# Fitting a Nanobody to the Strands and Loops of a Sulfur Carrier

An exposed hydrophobic patch poses a chemical problem: a binder must shield nonpolar side chains from water without leaving nearby charges and backbone groups unpaired. The sulfur carrier subunit of an archaeal molybdopterin synthase offered such a site, with leucine-bearing strands bordered by a short helix and loops of mixed polarity.

Target sequence: MGKVVLYGELARRAGTREINVNTTGRTVLEILFNIAEQYNIKDLLFAKGKVRPFYLILIDGKDFLTLGLLNKQIEEEKEIKVIPVFHGGKS

Starting nanobody: QVQLQESGGGLVQAGGSLRLSCAASGTIFSIDIMGWYRQAPGKERELVAGILRNGETFYADSVKSRFTISRDNAKNTVYLQMNSLKPEDTAVYYCAAIRFRGGRRTYWGQGTQVTVSS

A model of the two together, with the target as the first chain:
Amino acid sequence: MGKVVLYGELARRAGTREINVNTTGRTVLEILFNIAEQYNIKDLLFAKGKVRPFYLILIDGKDFLTLGLLNKQIEEEKEIKVIPVFHGGKS
Amino acid sequence: QVQLQESGGGLVQAGGSLRLSCAASGTIFSIDIMGWYRQAPGKERELVAGILRNGETFYADSVKSRFTISRDNAKNTVYLQMNSLKPEDTAVYYCAAIRFRGGRRTYWGQGTQVTVSS
């Protein structure tokens, strides 16, 4: 079984750092959309149906957001790290 | 807009070290991440290391403890110190600059070859 690892405010709002999910045969975008609704983090992670730009989304060292891979199906059970990378945005 | 110039690649024996440099120019004040990616033949490009505007760093698991990313703000240059090199580190290494504002945009350098012989 794969998992999503949430960092920073995502983890705090979701109430958990790790979420077990099946990843095989699914896209990162599908998985993130489902967990965002389930864990009430949709407004933090998405705007206008797209993942917000200030995240790193890493699987096996591949930066899926930068490389345009969010709609690529994942072939195995994997760990998906979702890391907020805020610049100059301290409250 | 943003131009990136890599240098420092080459041929080195396993266990050796190299230091890559990436000089950035243009509208660099808008860049949120500077980083290094690498691409081996037949593979997709992968993240090696990144550094945020605020100085925080990240590393791929396969390179942490061996590679160090750093920045010289006066020169607008980012470095990748690569130690204890292994044949599996053989790849073209690309500098990248990522801007968030105005939509996520990535600027790439042309790449520098690193070859690690056994």
């Amino acid at each position: 079984m794969g998992k999503v690892v949430l960092y920073g405010e995502l983890a705090r709002r979701a109430g958990t750092r790790e979420i077990n999910v099946n990843t095989t045969g699914r896209t990162v975008l599908e998985i993130l959309f489902n967990i965002a609704e389930q864990y009430n983090i949709k407004d933090l992670l998405f705007a206008k149906g797209k993942v917000r730009p200030f995240y790193l989304i890493l699987i096996d060292g591949k930066d899926f957001l930068t490389l345009g891979l969010l709609n690529k199906q994942i072939e195995e059970e994997k760990e998906i790290k979702v890391i907020p990378v805020f610049h100059g945005g301290k409250s | 807009q943003v131009q990136l110039q890599e240098s420092g690649g080459g041929l080195v024996q396993a266990g050796g070290s190299l230091r890559l440099s990436c000089a950035a120019s243009g509208t660099i004040f808008s860049i949120d991440i500077m980083g290094w990616y690498r691409q081996a033949p037949g593979k997709e490009r992968e993240l090696v290391a990144g550094i945020l505007r605020n100085g925080e760093t990240f590393y791929a698991d396969s390179v942490k403890s061996r590679f160090t990313i750093s920045r010289d703000n006066a020169k607008n240059t980012v470095y990748l110190q690569m130690n204890s090199l292994k044949p599996e580190d053989t790849a073209v290494y690309y500098c990248a600059a990522i801007r968030f504002r105005g939509g996520r945009r990535t600027y790439w350098g042309q790449g520098t070859q690193v070859t690690v012989s056994s």

All structures and binding outcomes here were estimated by computation, and none was measured. Residues are numbered sequentially along each chain, with no antibody scheme, and belong to the nanobody unless labelled as the target's.

In the starting model, CDR2 lay against target Leu56 and Val85, while CDR3 reached target Pro53, Phe54 and the helix around target Thr66. The framework added packing, hydrogen bonds and salt bridges. Each mutant was made from and compared with the baseline, meaning the best design so far.

## CDR loops around target Pro53 and His87

The first mutant combined Phe29 to Ser with Phe100 to Trp. Phe29, in CDR1, had no steady target contact, whereas Phe100, in CDR3, rested against target Pro53, Phe54 and Val85. Computed binding went down. The complex could not be modelled with confidence, so neither swap could be singled out, and both were dropped.

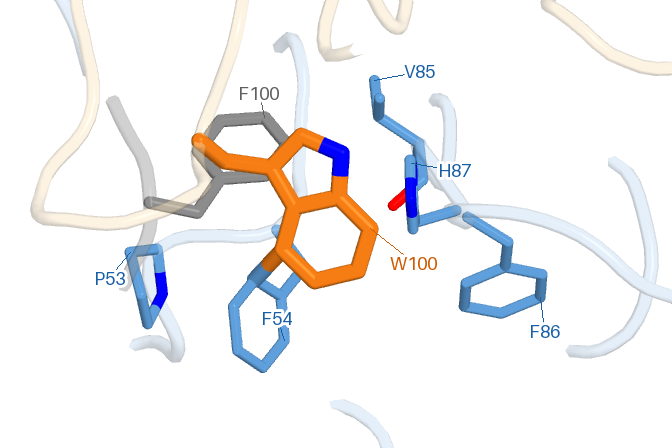
Phe100 to Trp beside target Pro53, Phe54 and Val85, with the old side chain gray, the new one orange and target residues blue. Only one of the repeated predictions is pictured each time, with dashes for its possible hydrogen bonds; the text counts only contacts that most of the models share.

Next came Asp32 to Leu in CDR1 and Arg53 to Asn in CDR2, replacing charged residues that did not consistently touch the target. Predicted affinity fell sharply, and no reliable pose emerged. Direct contacts did not explain the loss.

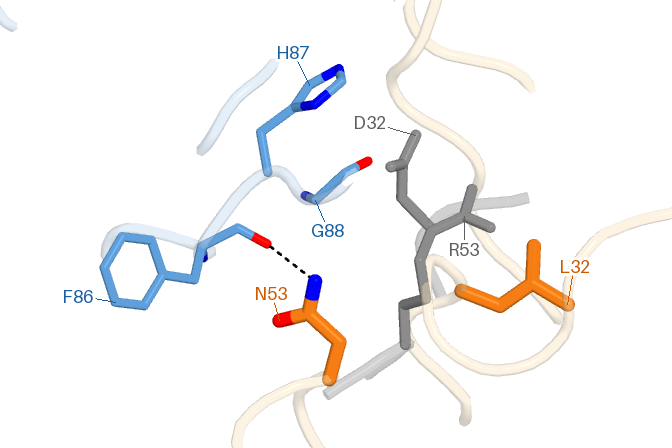
Arg53 to Asn and Asp32 to Leu, with target Phe86, His87 and Gly88.

Arg53 to Asn was then paired with Arg104 to Lys in CDR3. Arg104 had hydrogen-bonded to target Thr66 and the backbone of target Pro53 and Tyr55, formed a salt bridge with target Asp63, and leaned on target Pro53 and Leu65. Predicted binding was essentially unchanged, and the baseline stayed. Asn53 grazed target His87, Lys104 held no steady contact, and the salt bridge from Asp61 to target Lys81 disappeared. Neighboring Arg105, however, now bonded to the backbone of target Pro53 and packed against target Pro53 and Leu65, suggesting that one arginine had covered for another.

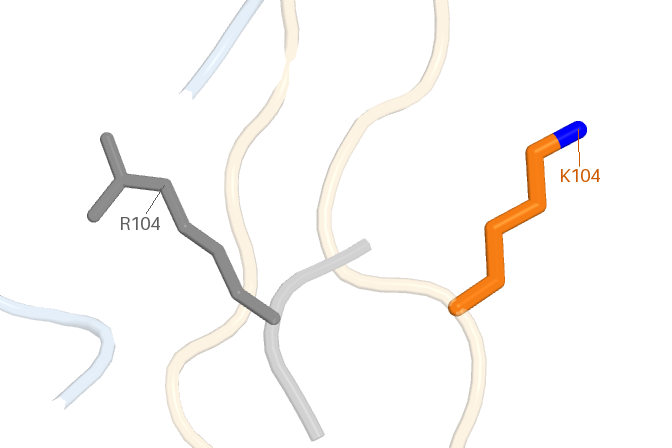
Arg104 to Lys, with the old binder laid onto the new pose and no target residue near enough to draw.

Asn54 to Asp changed a CDR2 residue that only brushed target His87. This mutant was a poorer predicted binder, and its placement was uncertain. Because the two side chains are nearly alike in shape, the new negative charge or the missing amide donor may have been responsible.

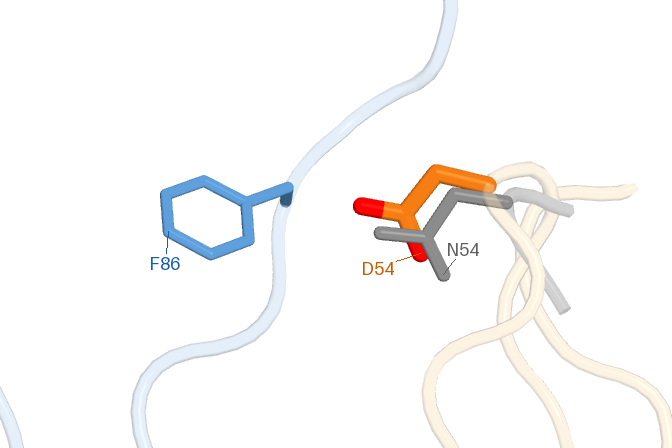
Asn54 to Asp, shown with target Phe86.

## CDR2 and the surface near target Val85

Leu52 to Arg replaced a CDR2 side chain that sat against target Val85. Computed binding went far down. No dependable pose was found, but a long, charged side chain was plausibly a poor partner for valine, which offers nothing to repay the removal of water from a charge.

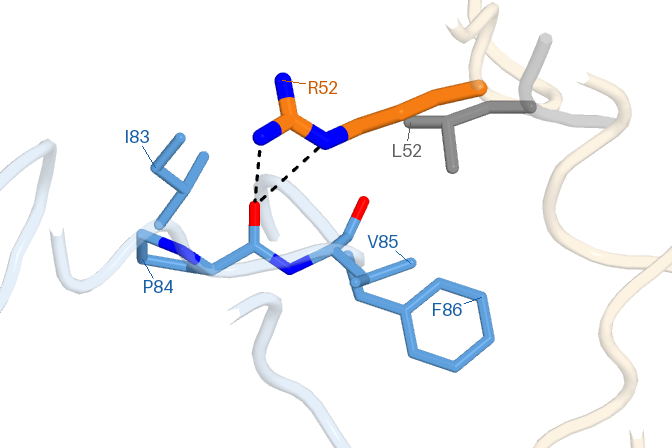
Leu52 to Arg beside target Ile83, Pro84, Val85 and Phe86.

Leu52 to Arg returned alongside Phe100 to Leu, which removed the ring lying on target Pro53, Phe54 and Val85. Predicted binding was greatly reduced, with no trustworthy model of the complex. Since Arg52 alone had caused a large loss, the effect of Leu100 remained unknown.

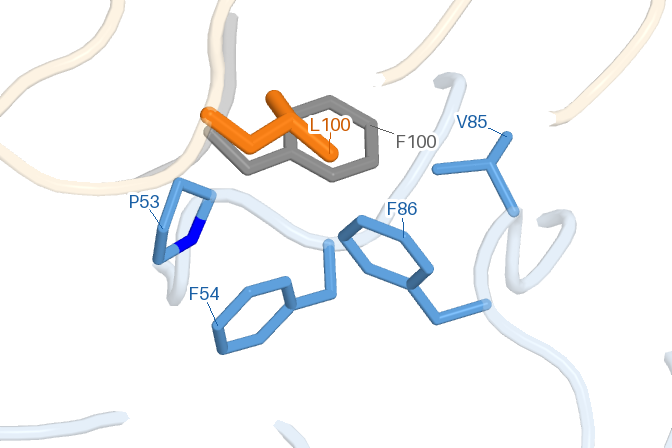
Phe100 to Leu among target Pro53, Phe54, Val85 and Phe86.

Arg53 to Ser shortened and neutralized a residue with no lasting target partner. The mutant was inferior by the score and could not be placed confidently. The contacts supplied no reason.

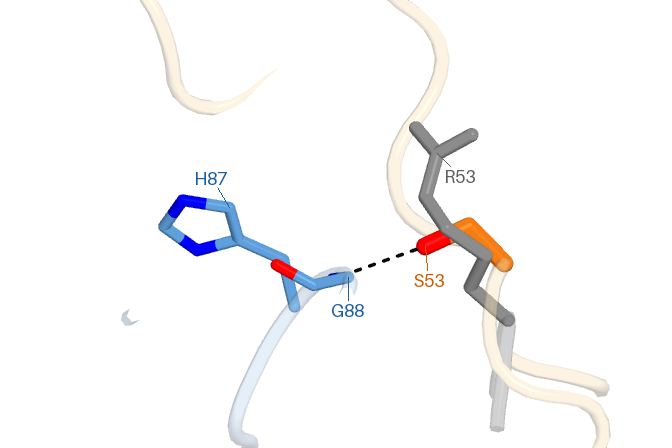
Arg53 to Ser, with target His87 and Gly88.

Another mutant carried Leu52 to Ile, Phe100 to Trp and Arg105 to Pro. The first two positions shared target Val85 as a partner, while Arg105 had no steady contact in the baseline. Predicted affinity fell steeply. Without a credible pose, the effects of altered branching, a larger ring and a constrained backbone could not be separated.

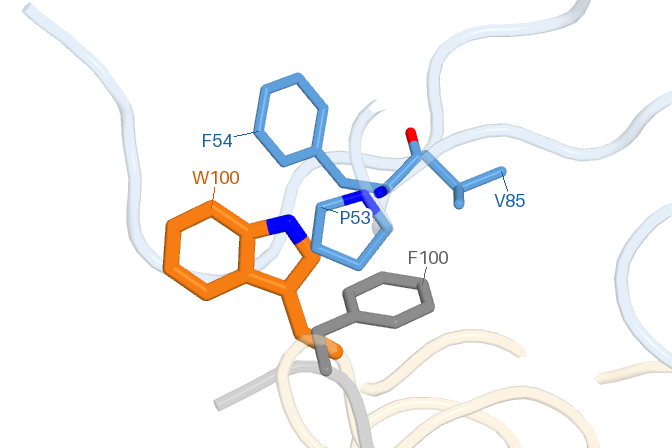
Phe100 to Trp near target Pro53, Phe54 and Val85, with the mutant laid onto the baseline pose.

Leu52 to Pro put a compact ring in place of the leucine touching target Val85. Predicted binding was improved, and this mutant became the baseline. Pro52 only skimmed that valine, while framework Glu44 gained a salt bridge to target Lys62. As local packing had lessened, the benefit may have come from proline restraining CDR2 or letting the nanobody settle differently.

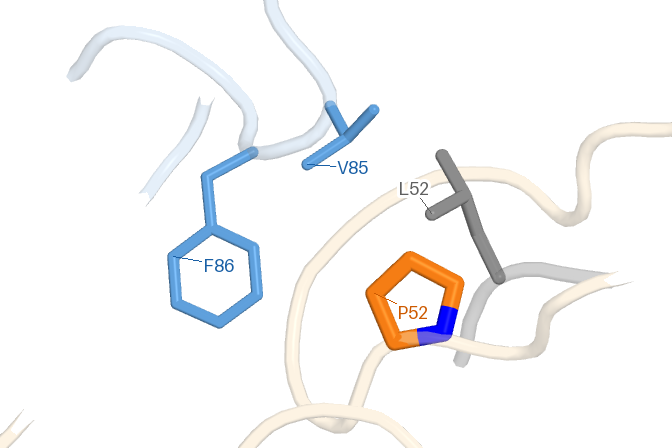
Leu52 to Pro beside target Val85 and Phe86.

## The target helix and neighboring strands

On the Pro52 baseline, Asp32 to Asn, Ile33 to Leu and Thr106 to Glu were made together. Asp32 lacked a steady partner, Ile33 grazed target Val85, and Thr106 in CDR3 met target Thr66. Computed binding dropped greatly, leaving the pose unresolved. A glutamate near target Asp63 might have been repelled, although the CDR1 swaps could equally have mattered.

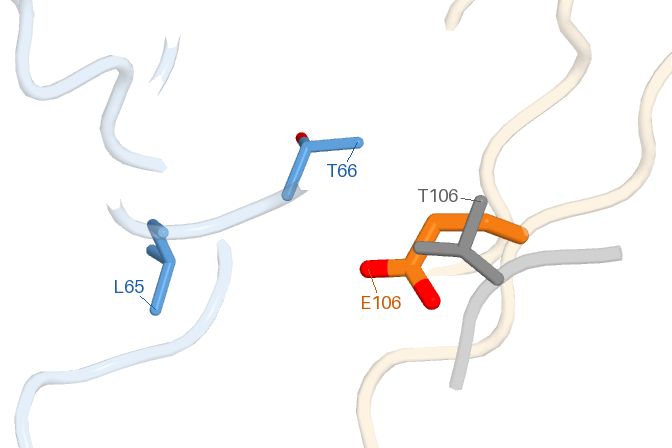
Thr106 to Glu, with target Leu65 and Thr66.

Asp32 to Glu lengthened the same noncontacting residue, while Phe58 to Arg replaced a CDR2 ring covering target Leu56 and Val85. The result was a much poorer predicted binder with no reliable placement. Putting charge over hydrophobic side chains was a likely cost, though it was not tested alone.

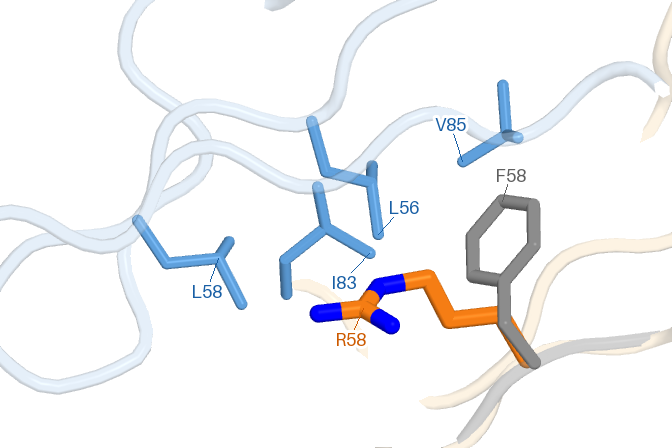
Phe58 to Arg near target Leu56, Leu58, Ile83 and Val85, with the mutant laid onto the baseline pose.

Phe58 to Asn removed that ring again, this time with Ile98 to Phe, at a CDR3 position resting on target Thr66. The mutant was far inferior by the score, and its new contacts were uncertain. A small amide may have left the hydrophobic patch uncovered, or Phe98 may have crowded the helix.

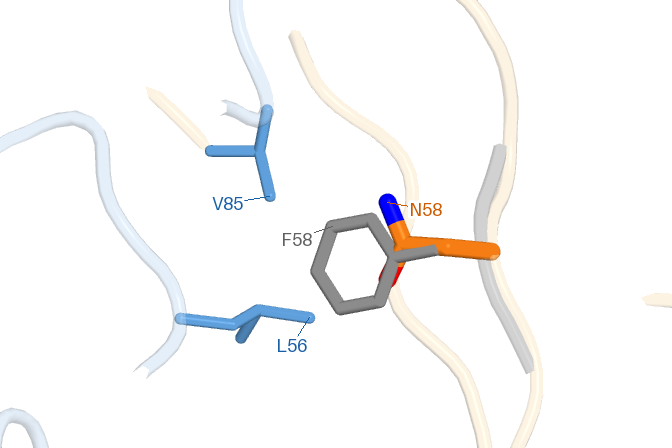
Phe58 to Asn by target Leu56 and Val85, with the mutant superimposed on the baseline pose.

Pro52 to Lys, Ile98 to Tyr and Arg104 to Ile followed. Pro52 had brushed target Val85 and Ile98 had met target Thr66, while Arg104 packed against target Pro53 and Leu65 and hydrogen-bonded to target Pro53 and Thr66. Predicted affinity fell heavily, and no convincing complex emerged. Isoleucine's side chain cannot donate hydrogen bonds, but the charge at 52 and the bulk at 98 were also possible causes.

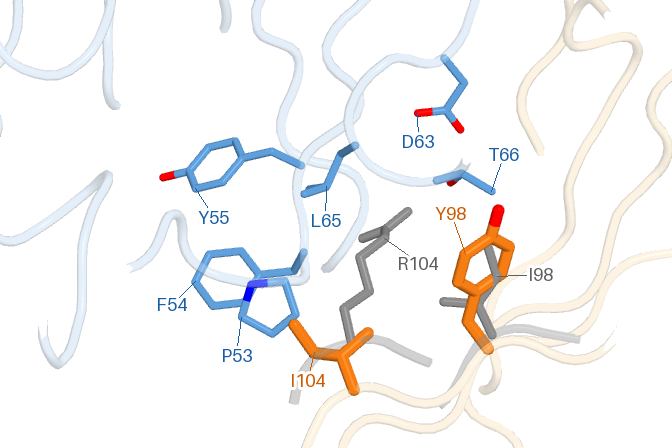
Arg104 to Ile and Ile98 to Tyr, overlaid on the baseline pose with target Pro53, Asp63, Leu65 and Thr66.

Phe58 to Tyr, Arg104 to Lys and Thr106 to Pro altered the ring over target Leu56 and two residues touching the helix. Predicted binding was strongly reduced, and the pose was indeterminate. Lys104 had been tolerated earlier, which cast suspicion on the added hydroxyl or the proline. Pro106 might, for example, have kept Arg105 from standing in.

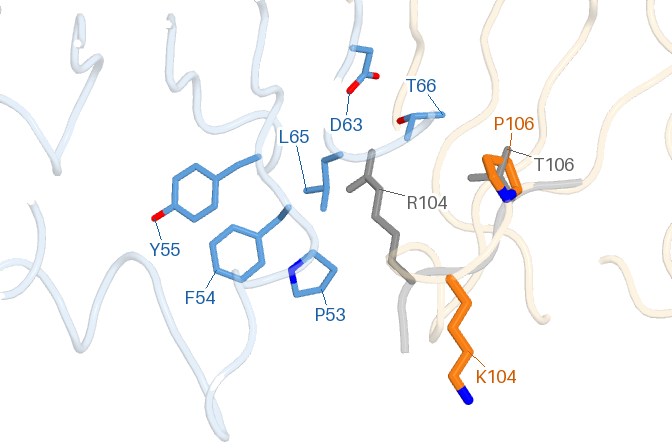
Arg104 to Lys and Thr106 to Pro, overlaid on the baseline pose with target Pro53, Tyr55, Leu65 and Thr66.

Phe58 to Val and Arg104 to Met placed nonpolar side chains at the same strand and helix contacts. Computed binding went down sharply, with no secure model. Valine has less reach than phenylalanine, and methionine lacks arginine's hydrogen-bond donors, so either could have contributed.

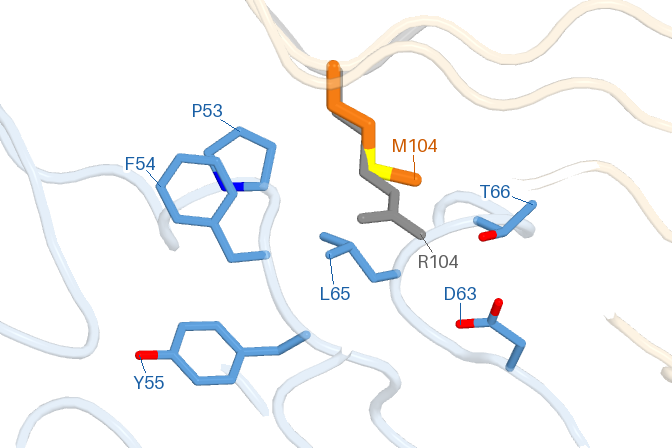
Arg104 to Met among target Pro53, Asp63, Leu65 and Thr66.

## The patch from target Phe54 to Val85 and its rim

Phe100 to Trp was now made alone, still on the Pro52 baseline, where Phe100 lay against target Pro53 and Phe54. The mutant was a far poorer predicted binder. Trp100 kept those partners and also reached target Val85, so the contacts did not account for the decline.

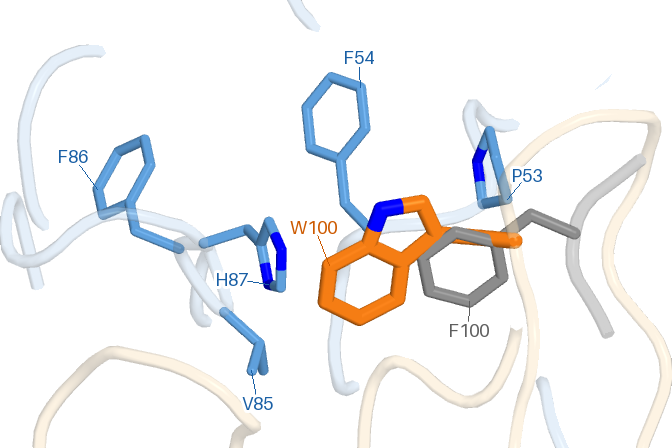
Phe100 to Trp with target Pro53, Phe54, Val85, Phe86 and His87.

The same Phe100 to Trp swap was then joined by Ile33 to Trp, at the CDR1 position that just reached target Val85. Predicted affinity rose, and both swaps entered the baseline. Trp33 covered target Leu56 and Val85. Trp100 packed against target Pro53, Phe54, Val85 and Phe86 and hydrogen-bonded to the backbone of target Pro53. Phe58 gained contact with target Leu58, while Tyr37 lost its packing against target Thr66. Only Trp33 distinguished this mutant from the preceding one, so it made the difference in this setting, probably by spreading its broad indole over nonpolar surface. Whether it needed Trp100 was not tested.

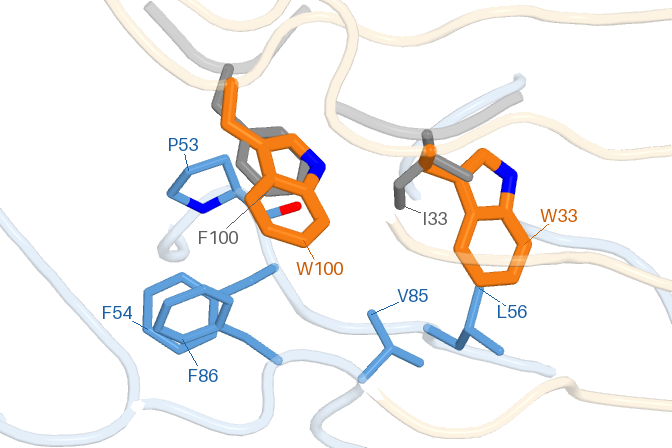
Phe100 to Trp and Ile33 to Trp, with target Pro53, Phe54, Leu56, Val85 and Phe86.

Phe29 to Ser and Pro52 to Ile next changed a noncontacting residue and the proline that skimmed target Val85. Predicted binding was greatly reduced, and neither swap was kept. Ser29 found no steady partner, and Ile52 packed against the valine, but the pose shifted. Leu47 left target Leu56, Phe58 left target Leu58, and a backbone hydrogen bond between Asn54 and target His87 was lost. Closer packing at 52 may have cost the fit elsewhere.

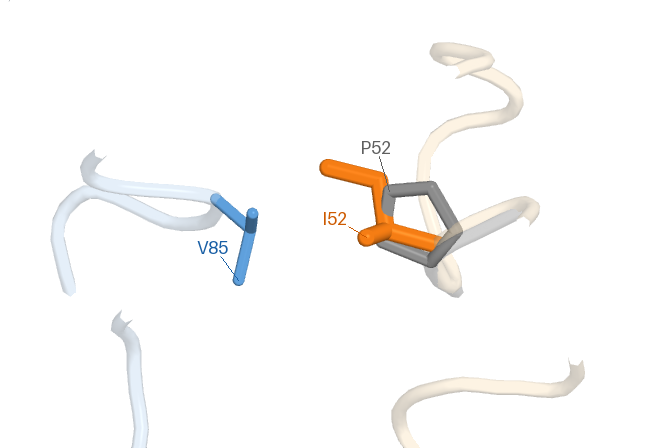
Pro52 to Ile beside target Val85.

Phe29 to Ser was also combined with Glu56 to Asp in CDR2 and Arg105 to Pro in CDR3. Glu56 had lightly touched target His87, and the other two had no steady contact. Computed binding went up, and all three swaps were kept. None of the new residues consistently met the target. Trp100 lost its hydrogen bond to target Pro53 and its packing against target Phe86, and Thr106 left target Thr66. The contacts did not explain the gain, though a change in loop shape or stiffness was possible.

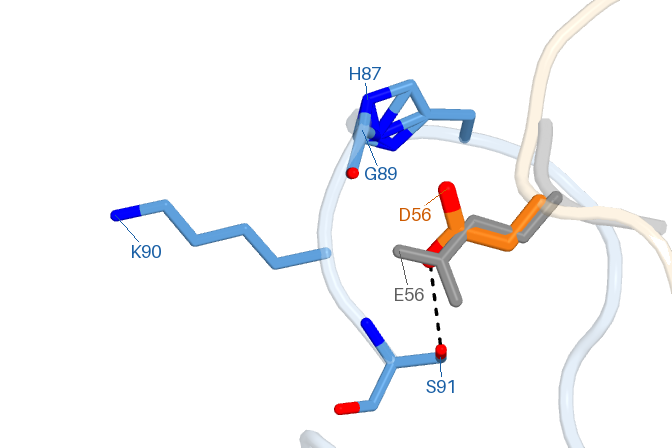
Glu56 to Asp, with target His87, Gly89, Lys90 and Ser91.

## The assembled interface

This last mutant was the best overall, a far better predicted binder than the start, with a confidently modelled interface. It carried Phe29 to Ser, Ile33 to Trp, Leu52 to Pro, Glu56 to Asp, Phe100 to Trp and Arg105 to Pro.

Final nanobody: QVQLQESGGGLVQAGGSLRLSCAASGTISSIDWMGWYRQAPGKERELVAGIPRNGDTFYADSVKSRFTISRDNAKNTVYLQMNSLKPEDTAVYYCAAIRWRGGRPTYWGQGTQVTVSS

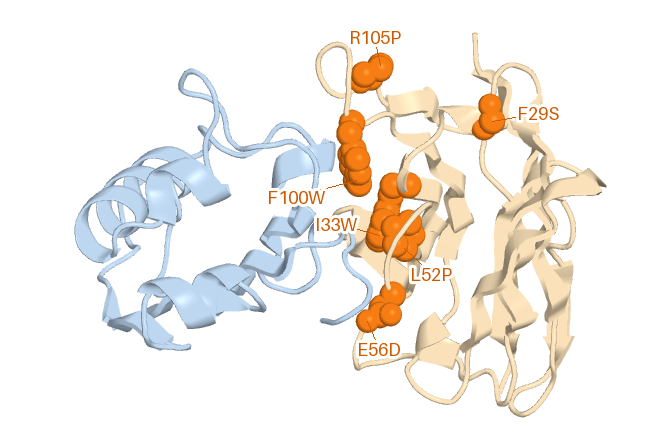
The final complex, with the target pale blue, the binder pale orange and side chains that differ from the start as orange spheres.

The predictions favored aromatic cover for the hydrophobic patch: Trp33 over target Leu56 and Val85, Phe58 over target Leu56 and Leu58, and Trp100 against target Pro53, Phe54 and Val85. Tryptophan at 100 was favored only in the company of Trp33. At 52, compact proline did best, despite making less contact than leucine.

Along the helix, the favored designs kept Ile98 and Trp108 packed against target Thr66, with Arg45 and Trp108 against target Leu67. Arg104 supplied both reach and hydrogen-bond donors, linking the backbone of target Pro53 to target Thr66. At the polar rim, Tyr37 hydrogen-bonded to target Asp63, Glu44 paired with target Lys62 and Lys72, and the backbone of Leu47 bonded to that of target Gly61.

The predictions disfavored arginine at 52, serine at 53 and aspartate at 54. Every mutant that replaced Asp32, Phe58, Ile98 or Thr106 also fared much worse, although none of those swaps was tested alone. Overall, they favored broad nonpolar side chains at the center of the site, no added charge beside target Val85, and preserved polar partners around the edge.